A lone phenylalanine on a helix, set beside the edge of a β-strand, gives this site its character: a flat, greasy aromatic face next to a strand that ends in arginines. The target is a heterokaryon incompatibility domain-containing protein from *Fusarium*, of a family linked to how fungi tell self from non-self. What does a small binder need in order to hold on here?

Target: MPSLNRYFYEPLSAQDAVRLIVLYPATDQEVPLTCSIIQHRLSTQALGYYAVSYAWGKHQFSATLEIKCDGTSSNSLRITPNVDVLLRCLRASDETRCWWIDAICLDQENDAEKAEQIPAMGRIFAQAQQVHIWLGPRTR

Starting binder: RERTVLVVLRRLPGNVWGFEMIVDDEDAEEPTVIRGLFIVDEDDDDDYEFIPLDDEDLDEEIKELLEEAEEAFKKFLKKLRKARQ

The phenylalanine is the target's F125. Near it lie V131 and I133 on the strand that runs from Q130 to T139, with R138 and R140 towards its far end. The binder lays its first strand, residues 2 to 11, along that target strand, pairing backbone to backbone. Its long helix, from about residue 58, covers the same strand and F125 from the side.

Structures and outcomes alike come from a structure prediction model, and no experiment has checked them. Each trial is judged against the parent, the best design so far, and only a variant predicted to bind better replaces it.

## Trial 1: L6P and L65F

On the binder's first strand, L6 rests against the target's H132 and W134; on its helix, L65 lies against R138. How do L6P and L65F together change binding? They are predicted to erode it, so the parent stays. P6 keeps W134 but loses H132, and two backbone hydrogen bonds nearby, from R1 and V5, disappear. Proline has no backbone N-H to give, so it probably suits a paired strand poorly, though the pair doesn't isolate it.

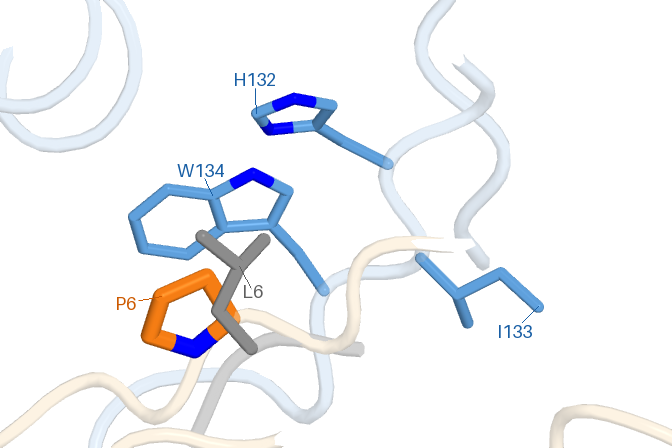
L6P in close-up, with the old side chain gray, the new one orange, and the target's H132, I133 and W134 blue. Here and below, any dashes link polar atoms that lie close in one sampled model; the text follows the consensus of the predictions, so the two can differ.

## Trial 2: T4N and V8I

T4 touches the target's P137, and V8 touches H132. Would a variant with T4N and V8I outcompete the parent? No, plausibly it would lose, and the parent is kept. N4 moves from P137 to C89, while I8 holds H132 and adds Q130. Asparagine is the more polar side chain, which may suit this largely nonpolar spot less well, but the two substitutions can't be separated.

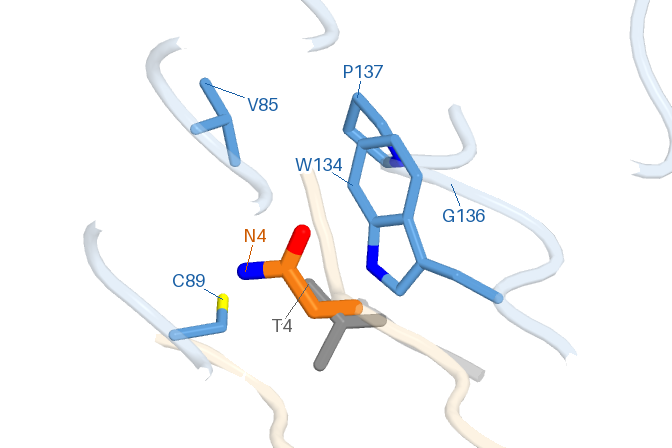
T4N in close-up, with the target's V85, C89, W134, G136 and P137.

## Trial 3: R3S and E68Q

R3 pairs with R138 through its backbone, and its side chain lies along R138 and R140, despite sharing their positive charge. E68, on the helix, forms a salt bridge with R138. Suppose R3S and E68Q were introduced: what would happen to binding? It would probably weaken. S3 keeps only the backbone bond, and Q68 has a hydrogen bond to R138 in place of the salt bridge. Losing a negative charge opposite an arginine is a likely part of the cost.

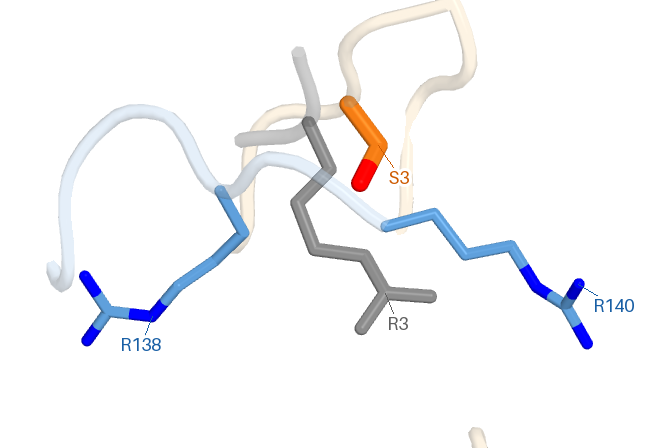
R3S in close-up, with the target's R138 and R140.

## Trial 4: E2M and A69E

E2 grazes P137, R138 and T139, and A69 only brushes L135. With E2M and A69E in place, which word fits the predicted binding, stronger or weaker? Weaker, and by a large margin. Yet M2 now rests on P137, and E69 even gains a salt bridge with R138. What goes missing is V5's backbone bond and side-chain contact with L135. Perhaps the bulkier, charged E69 crowds a place that suits a small alanine.

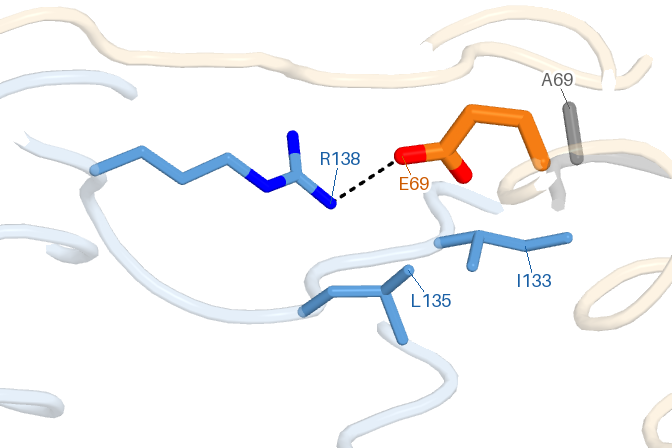
A69E in close-up, with the target's I133, L135 and R138.

## Trial 5: R10E and E68K

R10 lies against Q130 near the end of the binder's strand, and E68 again holds R138. What is the verdict on R10E with E68K? Detrimental, with a large predicted loss. E10 has only a slight touch on Q129, and K68 loses the salt bridge. Lysine and R138 are both positive, so repulsion likely replaces attraction there, although R10E may contribute too.

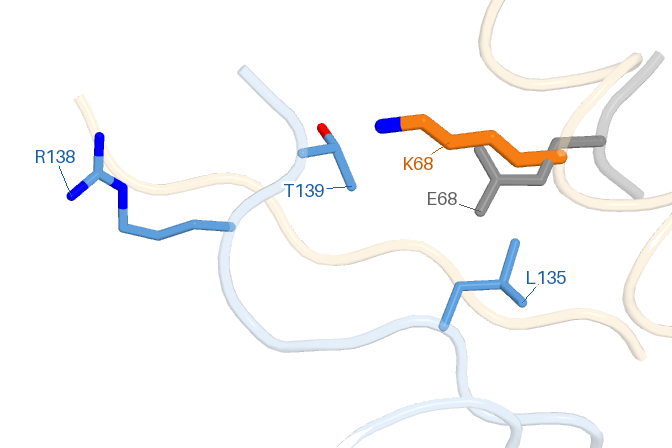
E68K in close-up, with the target's L135, R138 and T139.

## Trial 6: V7Y and A83L

V7 pairs with I133 through its backbone and covers it with its side chain; A83, late in the helix, sits on G122. Might V7Y with A83L be expected to bind more poorly? Yes, much more poorly. The model no longer settles on a reliable placement, so there are no new contacts to read. Both substitutions add bulk where the parent fits closely, which is a plausible reason.

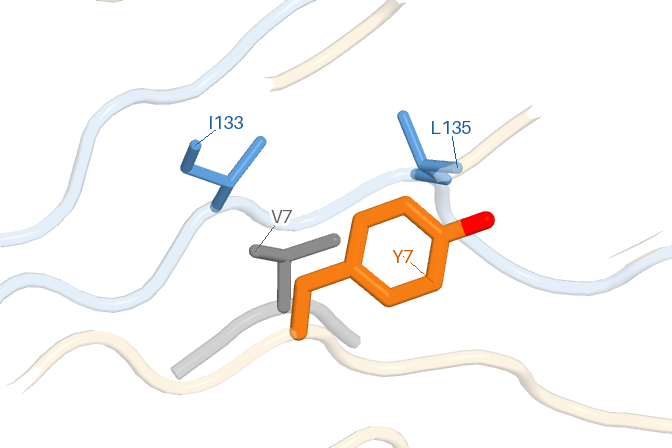
V7Y in close-up, with the target's I133 and L135.

## Trial 7: V8T

Here a single substitution stands alone. V8 rests on H132; how does V8T change binding? It is predicted to weaken it. The surprise is that T8 still touches H132 and gains a hydrogen bond to it. Threonine is about valine's size but more polar, so the new bond may not repay the lost greasy surface.

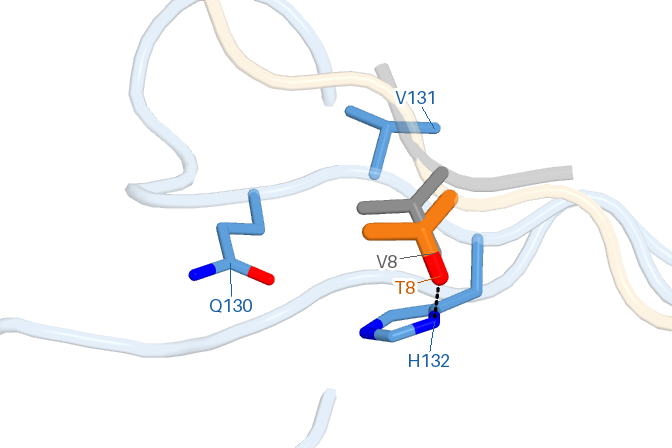
V8T in close-up, with the target's Q130, V131 and H132.

## Trial 8: L9F and F76Y

L9 pairs with V131 and covers V131 and I133. From the helix, F76 covers F125 and the same two residues. Would L9F with F76Y outcompete the parent? No, it would plausibly lose by a wide margin. Again the model finds no dependable arrangement. A larger ring at position 9 and an added hydroxyl at 76 could both disturb a tight nonpolar patch, but neither can be singled out.

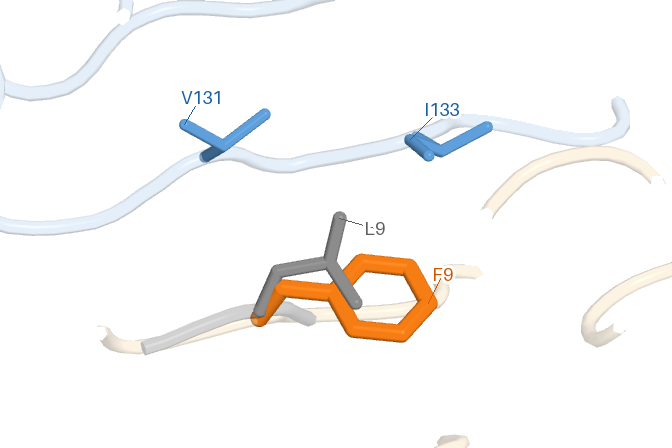
L9F in close-up, with the target's V131 and I133.

## Trial 9: L65I

L65 lies against R138. Suppose L65I were introduced alone: what would happen to binding? Probably little change at all, and the parent is retained. I65 scarcely reaches R138, so this contact seems to carry little of the predicted binding.

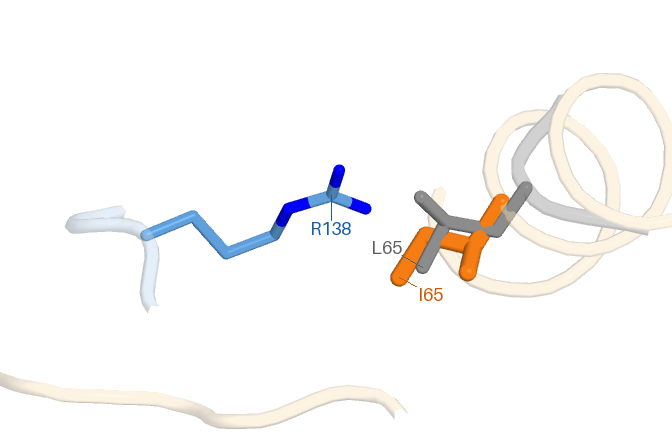
L65I in close-up, with the target's R138.

## Trial 10: R3L and F76K

R3 returns, with its backbone bond to R138 and its side chain along both arginines, and so does F76, over F125, V131 and I133. Stronger or weaker with R3L and F76K? Weaker, the model predicts. L3 keeps the backbone bond and touches R140 but no longer covers R138. K76 keeps F125 and gives up V131 and I133. A charged lysine is probably a poor match for that nonpolar pair.

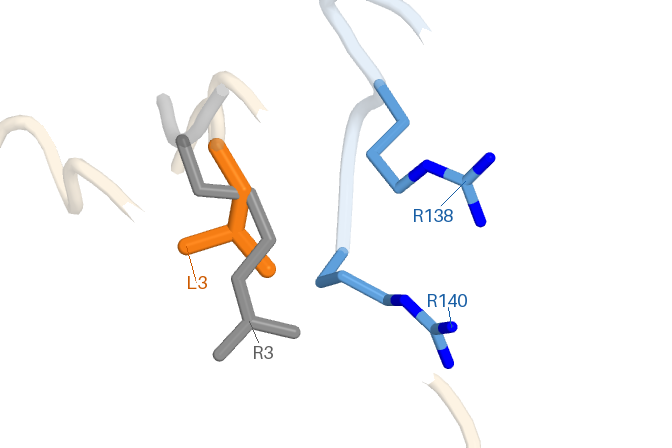
R3L in close-up, with the target's R138 and R140.

## Trial 11: A72D and L80S

A72 sits on I133, and L80 on F125, both from the helix. What is the verdict on A72D with L80S? Detrimental, and heavily so by prediction. No trustworthy pose remains to show why. Still, both substitutions put polar groups against nonpolar residues, and aspartate also brings a charge.

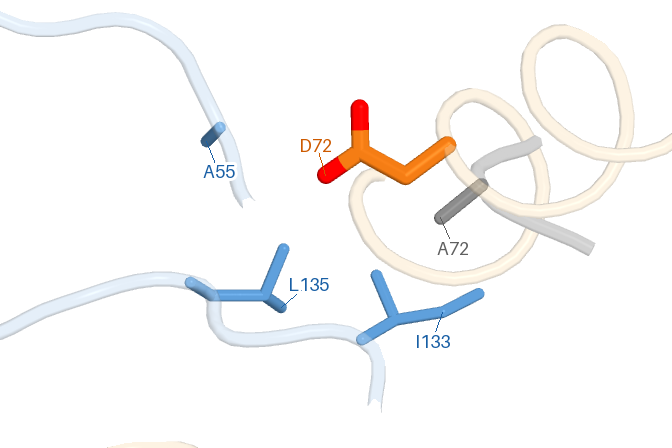
A72D in close-up, with the target's A55, I133 and L135.

## Trial 12: L65Y and K79N

L65 touches R138, and K79 has a hydrogen bond to S53. Might L65Y with K79N be expected to bind more poorly? No; predicted binding is similar, and the parent stays. Y65 still covers R138, while the shorter N79 has no lasting contact. The S53 bond therefore looks dispensable, unless Y65 is quietly making up for it.

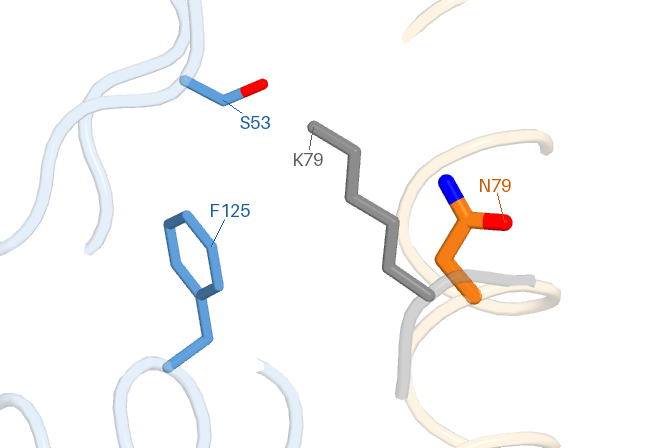
K79N in close-up, with the target's S53 and F125.

## Trial 13: E2M and F76L

E2 grazes P137, R138 and T139; F76 covers F125, V131 and I133. How do E2M and F76L change binding? They are predicted to improve it, and both are carried forward in a new parent. M2 touches its neighbors as lightly as E2 did, and L76 keeps F125 and V131 but not I133. Leucine stays nonpolar, which fits the patch, but the contacts don't explain the gain itself.

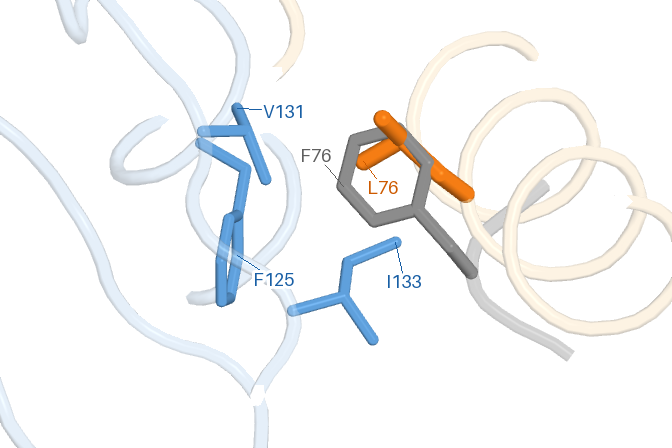
F76L in close-up, with the target's F125, V131 and I133.

## Trial 14: R1N and L80E

In this parent, R1 grazes R138, T139 and R140, and L80 covers F125 and A126. Would R1N with L80E outcompete it? No, plausibly it would lose. N1 does form a backbone bond with R140, and E80 still touches F125 and A126. A negative charge against those nonpolar residues is the likelier burden.

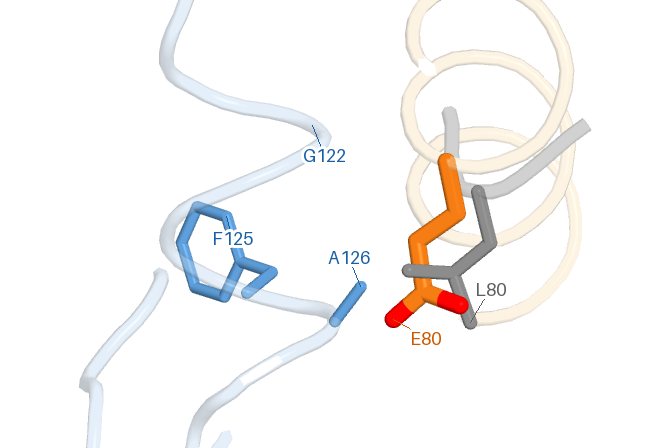
L80E in close-up, with the target's G122, F125 and A126.

## Trial 15: D24R

D24, on the binder's second strand, has no lasting contact with the target. Suppose D24R were introduced: what would happen to binding? It would likely improve, and D24R joins E2M and F76L in the new parent. R24 doesn't settle on the target either. M2 now rests on R138, but that hardly explains the gain.

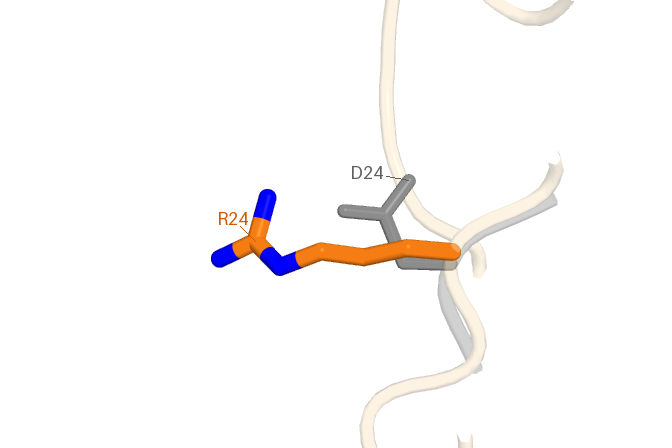
D24R in close-up, with no target residue near enough to be drawn.

## Trial 16: R3Q and V5W

R3 keeps its place along R138 and R140. V5 pairs with L135 and G136 and covers L135. Stronger or weaker with R3Q and V5W? Much weaker, by prediction. Q3 keeps just its backbone bond. W5 keeps both of V5's bonds and adds R138, but the binder's D25 loses its salt bridge with R140. Tryptophan's bulk may be what disturbs the fit.

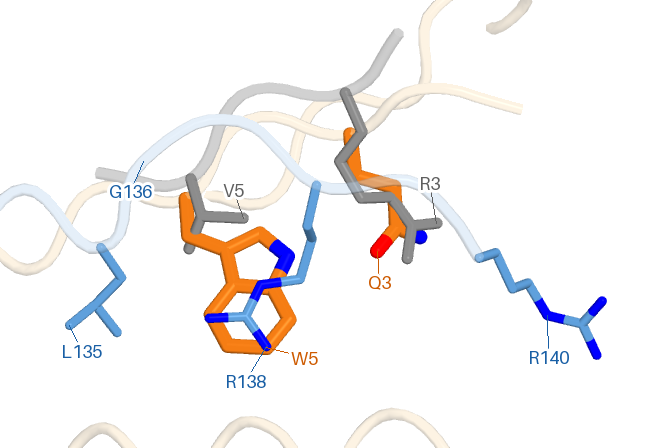
V5W and R3Q in close-up, with the target's L135, G136, R138 and R140.

## Trial 17: R1T and M2W

R1 has a backbone bond with R140, and M2 rests on P137 and R138. What is the verdict on R1T with M2W? Neutral, with predicted binding about equal, so the parent stands. T1 keeps the bond, as a backbone contact can, and W2 adds T139 without visible benefit.

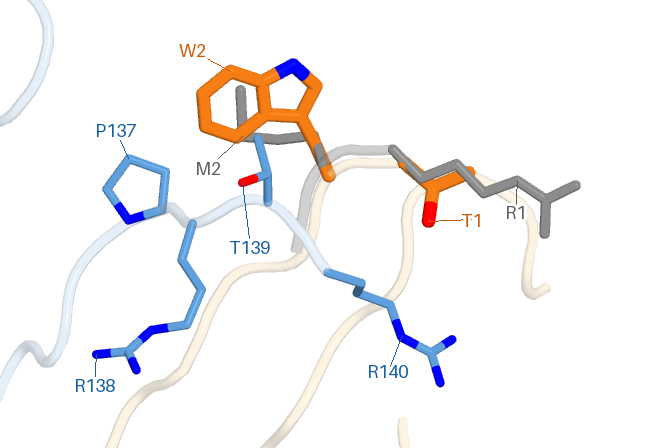
M2W and R1T in close-up, with the target's P137, R138, T139 and R140.

## What this target wants

The best design is the parent from trial 15, the start plus E2M, F76L and D24R, and it is predicted to bind far better than the start.

Final binder: RMRTVLVVLRRLPGNVWGFEMIVRDEDAEEPTVIRGLFIVDEDDDDDYEFIPLDDEDLDEEIKELLEEAEEAFKKLLKKLRKARQ

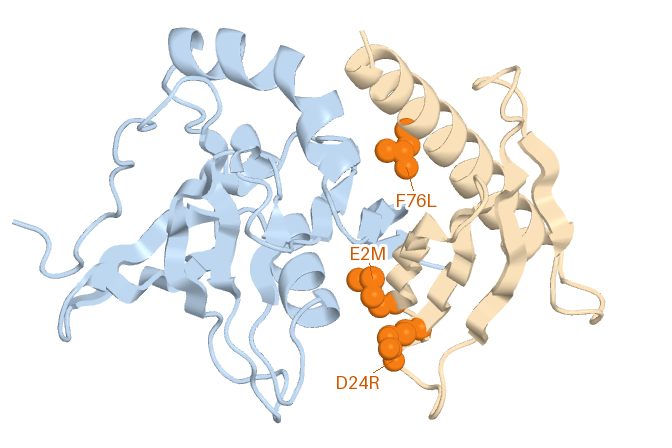
The whole final complex, with the target pale blue, the binder pale orange, and the side chains that differ from the start as orange spheres.

So which positions carry the interface? The predictions favor a first strand that stays paired with the target from R1 to L9, with compact nonpolar side chains at 5 to 9. V8T, tested alone, shows that even a gained hydrogen bond may not make up for lost greasy surface. Proline at 6 and large aromatics at 5, 7 and 9 all appear in losing pairs, so they are best avoided, with some doubt about each one's share.

On the helix, positions 76 and 80 face F125 and favor nonpolar side chains; leucine serves at both. Positions 72 and 83 seem to want a small alanine, and 69 probably does too. Position 68 favors a glutamate facing R138, and the predictions advise against a positive charge there. R3 is worth keeping, since each of its replacements comes in a weaker pair, though never alone.

Where is there freedom? Position 65 tolerates isoleucine and, alongside K79N, tyrosine. Position 2 accepts methionine or tryptophan in good company. And D24R is a reminder that a substitution can help, by prediction, without touching the target at all.